# Mutating a nanobody against protein-L-isoaspartate carboxylmethyltransferase

Target, the *Microbacterium* protein-L-isoaspartate carboxylmethyltransferase (possibly a single domain): MPYRTQAVLQDWLDEFRAEGHEIHAHVALQDGSDGRDTGLVIVRLVNATTEMFMQPIAPGDYHWEITLQARPHDSVIAPDQLDELSAELQRAADLCRFLQEKSAQHDREAESERRPSGSS

Starting nanobody, numbered sequentially like the target: QVQLVESGGGLVQAGGSLRLSCAASGRTFILAAVGWFRQAQGKEREFVATIYLNIRFKYYTNSVKGRFTISRDDATNTVYLQMNSLKPEDTAIYYCAAALYLDIDRPGSESQYDYWGQGTQVTVSS

Here is the predicted structure of the unmutated complex.
Amino acid sequence: MPYRTQAVLQDWLDEFRAEGHEIHAHVALQDGSDGRDTGLVIVRLVNATTEMFMQPIAPGDYHWEITLQARPHDSVIAPDQLDELSAELQRAADLCRFLQEKSAQHDREAESERRPSGSS
Amino acid sequence: QVQLVESGGGLVQAGGSLRLSCAASGRTFILAAVGWFRQAQGKEREFVATIYLNIRFKYYTNSVKGRFTISRDDATNTVYLQMNSLKPEDTAIYYCAAALYLDIDRPGSESQYDYWGQGTQVTVSS
């Protein structure tokens, strides 16, 4: 059974936004998971006209990594747009840390549900 | 500049398996994704599958999900399409294609693929 389905990741993204964070992001379904990580978090960088991808470093890992998709063309932006891009990058980093924390909690909760023992 | 060479096509009976290879050469480090398209005689070329090279993301057209697997070998810059449970409807020329940038929400859009191989014939007999 997948631990971090598209639906679970969408719920976490919605939670992040509900805390007052503005971010242009969504969760795509991926076919390449071994059934554990079926979502890919995508953040659109409005002021850089490209996307960032966020996913666990390896299937089932609660540590996450960010990939910034290379662009085929140069961008020319004004200084105010560069300021806005800097804010977008910071919010993307915050989202990735949030997803990493949620992943760690989710993995511990899922393990406990499979082993309903009170052993500690 | 990138060059793509397909291989592994041939004749196979329905229910059989075949593995296609796409060997990439040149400035392959600039590629974001490699995919497969196919064109049956008298039909439009259609998307089959794609794999991103720098993240774990694969996407398949619905008619091949569960039967085809796209994969890559980093050491040889080769992308594979493993085709199992082949049907006569899979008969086509299969093209390897590579993209410098691929919009992940439209991975099957032919216009996003910048480099193309010459194709390899797959024929599935009943």

Nothing here is measured: all structures and binding effects are computational predictions.

## Design 1: F57→M

Introduced into the binder, F57→M sharply compromises predicted affinity. In the starting design, this CDR2 phenylalanine rests against the target's Q30 and L40. With methionine, the model finds no reliable binding arrangement. A flexible chain may be a poor substitute for a flat, rigid ring here. The starting design remains the incumbent, the best so far.

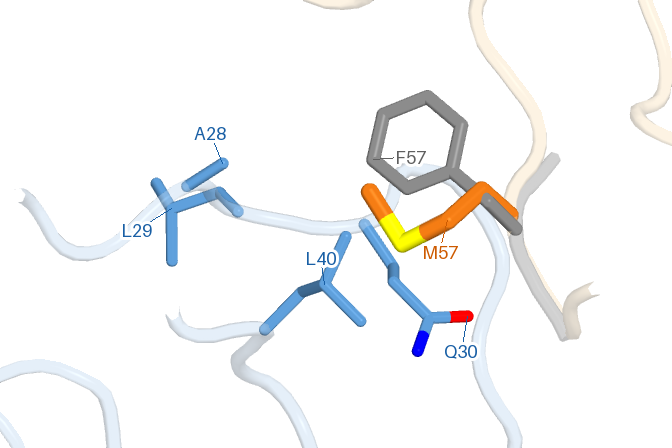
F57→M near target A28, L29, Q30 and L40, with the old side chain gray, the new one orange and target residues blue. These views use one predicted model apiece and draw its polar contacts as dashes; the text follows the consensus of the predictions, so the two can differ.

## Design 2: D105→E

The D105→E variant is predicted to bind less strongly, and is dropped. In CDR3, D105 touches and hydrogen-bonds to target H26, while lying close to the similarly charged E51. The longer glutamate trades these for a salt bridge with target R44. Elsewhere, binder K58 loses its backbone hydrogen bonding with D31, and binder I104 leaves L40. The new charge pair apparently cannot cover these losses.

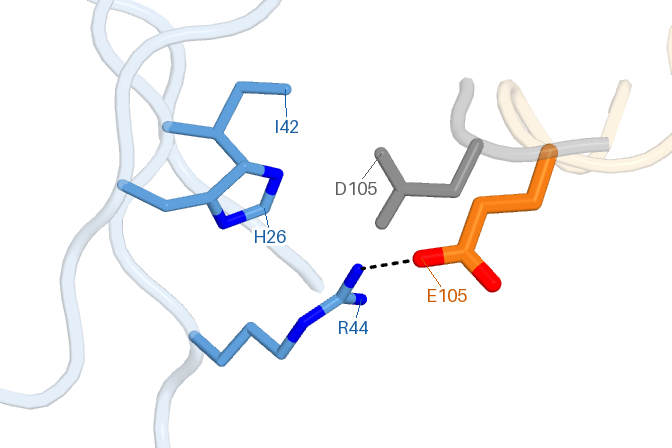
D105→E with target H26, I42 and R44.

## Design 3: K58→R

The K58→R mutant is expected to bind about as avidly as the incumbent, which stays. This CDR2 position pairs with target D31 backbone to backbone, and arginine does the same, which likely explains the tolerance. Meanwhile, binder Y101 gains contact with target R71, and binder Y52 loses contact with F53.

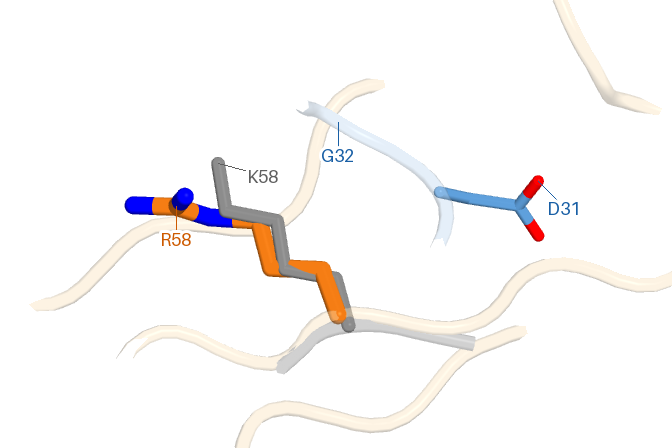
K58→R beside target D31 and G32.

## Design 4: K58→T/G108→R

With K58→T/G108→R, predicted recognition of the target is essentially intact, and neither mutation is adopted. Threonine preserves the backbone pairing with target D31 and adds a hydrogen bond to that residue's backbone, so a positive charge seems unnecessary at 58. In CDR3, neither G108 nor R108 makes lasting contact. Binder I104 again leaves target L40, suggesting that this loss alone is affordable.

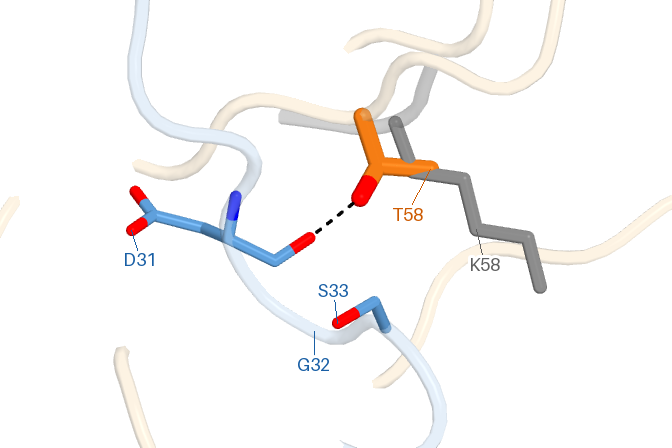
K58→T beside target D31, G32 and S33.

## Design 5: Y101→N/D105→Y

Y101→N/D105→Y renders the modelled binder far less sticky, and is discarded. One mutation removes the CDR3 ring that lies against target Q69. The other puts a bulky ring in place of the aspartate bonded to target H26. No dependable complex emerges, so the blame could lie with either or both.

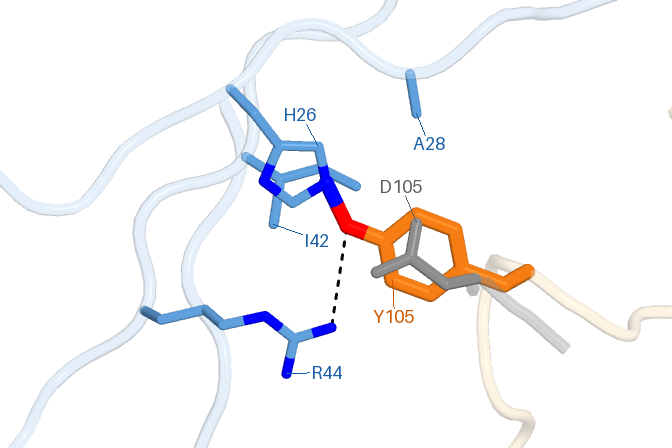
D105→Y with target H26, A28, I42 and R44.

## Design 6: Y59→L

The predicted effect of Y59→L on binding is an improvement, and this design becomes the incumbent. In CDR2, Y59 only grazes target D31, and leucine brushes L29, Q30 and D31. Such faint contacts do not explain the gain.

The effect may be indirect. In the new incumbent's model, binder D103 and D105 both form salt bridges with target R44, and binder Y101 also touches P72.

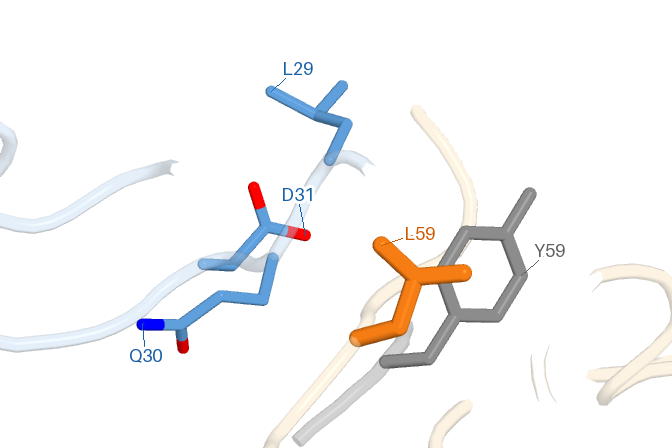
Y59→L near target L29, Q30 and D31.

## Design 7: Y101→H/D105→T

Introduced together, Y101→H/D105→T greatly weaken predicted affinity, so the incumbent stands. Histidine offers a smaller, more polar ring than the tyrosine resting on target Q69 and P72. Threonine removes the carboxylate that engages target H26 and R44. The variant has no trustworthy docked structure, and the two effects cannot be separated.

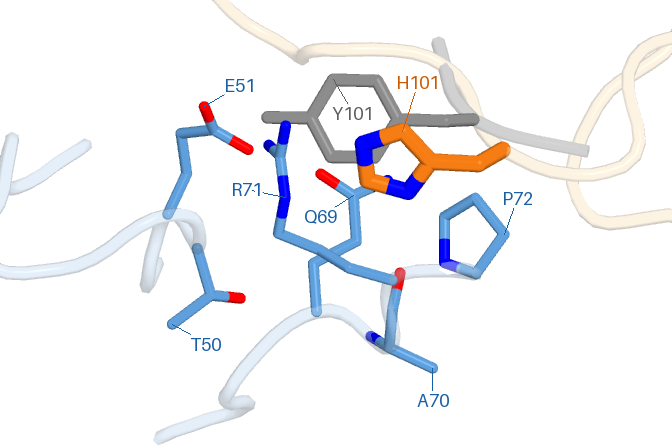
Y101→H among target T50, E51, Q69, A70, R71 and P72.

## Design 8: F57→L

The F57→L variant is predicted to bind much less strongly, and is set aside. Like methionine, leucine leaves the model without a credible placement for the binder. Both are hydrophobic, so the patch formed by target Q30 and L40 seems to want more than a greasy side chain, perhaps the broad face of a ring.

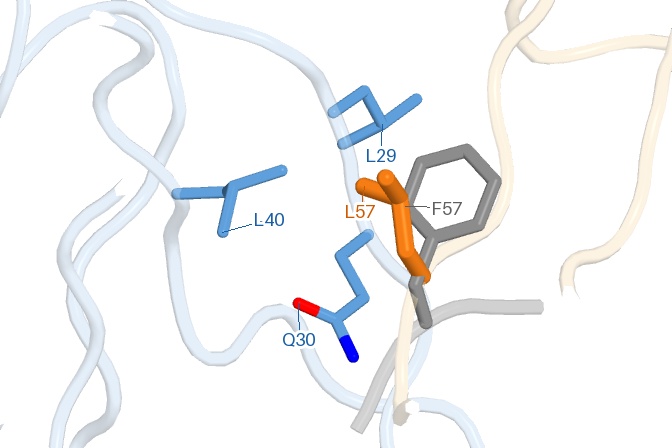
F57→L near target L29, Q30 and L40.

## Design 9: N54→H/F57→Y

The N54→H/F57→Y mutant is expected to bind less avidly than the incumbent, and is not kept. Tyrosine retains the contacts with target Q30 and L40, and also touches L29 and hydrogen-bonds to its backbone. At CDR2 position 54, histidine skims target T67 just as asparagine does. Binder L102 gains a backbone hydrogen bond to Q69, while binder I104 leaves L40.

Keeping a ring at 57 appears to preserve docking. The contacts give no clear reason for the decline, and either mutation could be responsible.

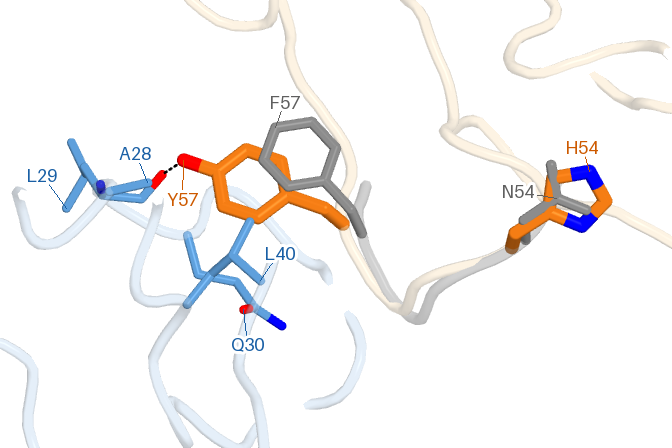
F57→Y and N54→H, with target A28, L29, Q30 and L40.

## Design 10: D103→E/P107→V

With D103→E/P107→V, predicted recognition is better, and both mutations join Y59→L in the incumbent. In CDR3, D103 forms a salt bridge with target R44 but sits near the negative E51. Glutamate keeps the bridge and lies against E51 without the apparent charge conflict, perhaps because its extra methylene shifts the carboxylate.

Binder Y101 now touches target T50 and hydrogen-bonds to the E51 backbone, and the backbone of binder R56 bonds to Q30. Binder D105 keeps its hydrogen bond to H26 but no longer presses against it or bridges to R44. Position 107 has no persistent contact either way, though removing proline could reshape the loop, so the credit belongs to the pair.

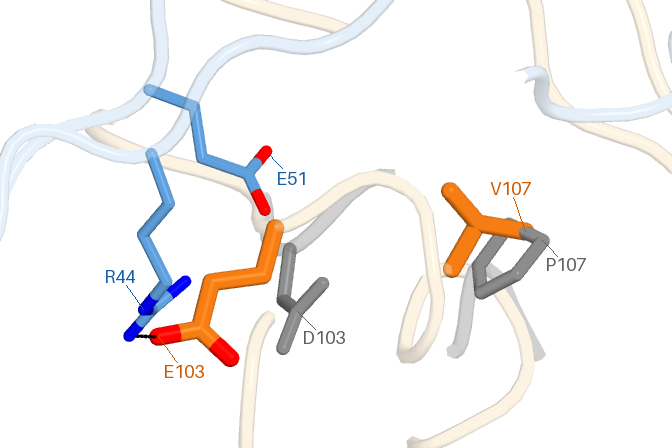
D103→E and P107→V, with target R44 and E51.

## Design 11: A32→S/I55→N

A32→S/I55→N is predicted to make the binder much less sticky, and is rejected. A32, in CDR1, scarcely reaches target Q69, whereas I55, in CDR2, nestles against target F53 and T67. The variant cannot be docked with confidence. Putting a polar amide against the F53 ring is the likelier problem, but serine may contribute.

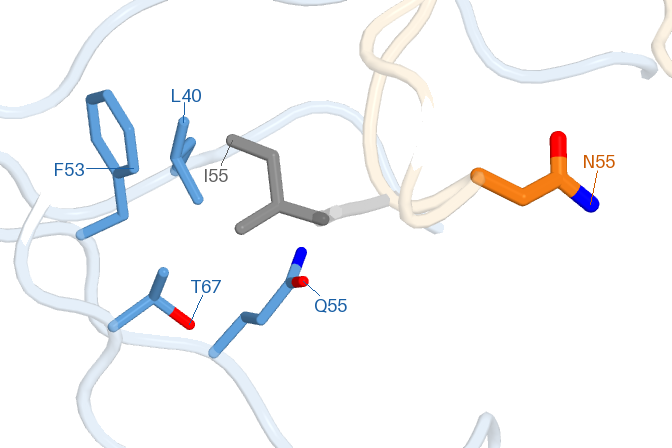
I55→N, laid onto the earlier design's pose, with target L40, F53, Q55 and T67.

## Design 12: Y101→Q/D105→T

The computed effect of Y101→Q/D105→T on binding is a large reduction, leaving the incumbent in place. Glutamine still touches target Q69 and P72, but swaps tyrosine's packing on T50 and bond to the E51 backbone for hydrogen bonds to T50 and the T49 backbone. T105 touches target H26 without hydrogen-bonding to it. Binder F57 gains contact with A28 and L29, while binder I104 leaves L40.

New polar contacts apparently cannot make up for losing the ring and the carboxylate. As in designs 5 and 7, the two positions change together, so their shares are unknown.

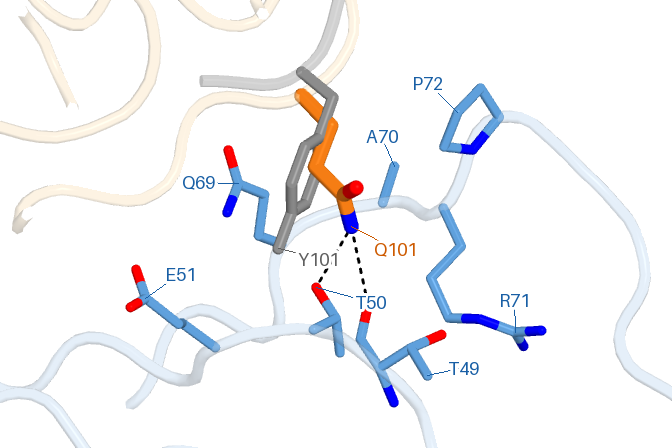
Y101→Q among target T49, T50, E51, Q69, A70, R71 and P72.

## Design 13: I55→L

On its own, I55→L severely compromises predicted affinity, and isoleucine stays. Leucine still meets target F53, but leaves T67 for L40 and Q55. Next door, binder R56 loses its backbone hydrogen bond to Q30. Since the two side chains are isomers, shape is the likely issue: isoleucine's branch near the backbone may fit the surface and steady CDR2.

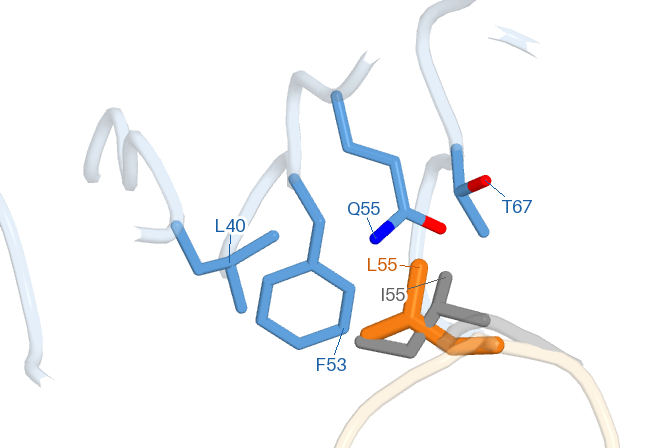
I55→L with target L40, F53, Q55 and T67.

## Design 14: K58→R/E103→H

The K58→R/E103→H variant is predicted to bind less strongly, and is passed over. R58 maintains the backbone pairing with target D31. H103 loses the salt bridge to target R44 and only grazes E51, while binder D105 ends up near E51's negative charge. Because K58→R alone was neutral in an earlier background, losing the acid at 103 is the more plausible cause.

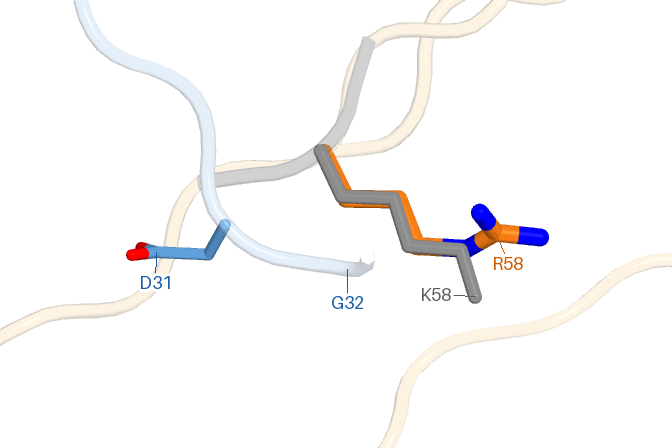
K58→R beside target D31 and G32.

## Design 15: N54→H/E103→D

The N54→H/E103→D mutant is expected to bind less avidly, so the incumbent holds. H54 gives up asparagine's faint touch on target T67. Binder D103 and D105 both bridge to target R44, but both also crowd the negative E51, and binder Y101 loses its contacts with T50 and the E51 backbone.

This undoes much of design 10's rearrangement even with V107 present, which supports glutamate at 103. However, N54→H appears in another variant predicted to be weaker, design 9, and may share the blame.

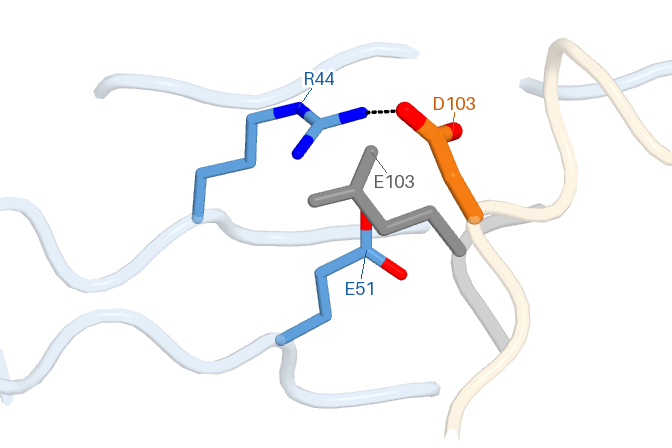
E103→D with target R44 and E51.

## The resulting nanobody

The best design overall is design 10, carrying Y59→L/D103→E/P107→V. It is predicted to bind far better than the start, with moderate confidence in the modelled interface.

Final sequence: QVQLVESGGGLVQAGGSLRLSCAASGRTFILAAVGWFRQAQGKEREFVATIYLNIRFKLYTNSVKGRFTISRDDATNTVYLQMNSLKPEDTAIYYCAAALYLEIDRVGSESQYDYWGQGTQVTVSS

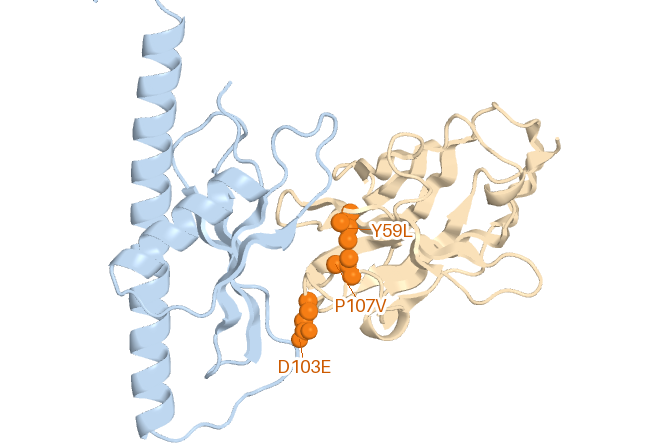
The final complex, with the target pale blue, the binder pale orange and side chains that differ from the start as orange spheres.

## What this target wants

The predictions favor precisely shaped hydrophobic side chains against the target's strands: phenylalanine at binder position 57 on L40 and nearby Q30, and isoleucine at 55 on F53 and T67. Binder Y52 and I104, never mutated here, also cover F53.

Along the target's loops, binder R56 contacts the stretch from Q55 to P59, while binder K58, Y60 and K65 hold D31. Position 58 works through its backbone and appears tolerant. Leucine is favored over tyrosine at 59, for unclear reasons.

In CDR3, the models favor glutamate at 103, alongside V107, to reach target R44 without conflicting with E51. They also favor keeping Y101 against target T50, Q69 and P72, together with D105 bonded to H26.

They argue against nonaromatic residues at 57, even a close substitute at 55, lengthening D105, replacing 101 and 105 together, and crowding acids near target E51. An added hydrogen bond or salt bridge is not, by itself, a sign of better predicted binding.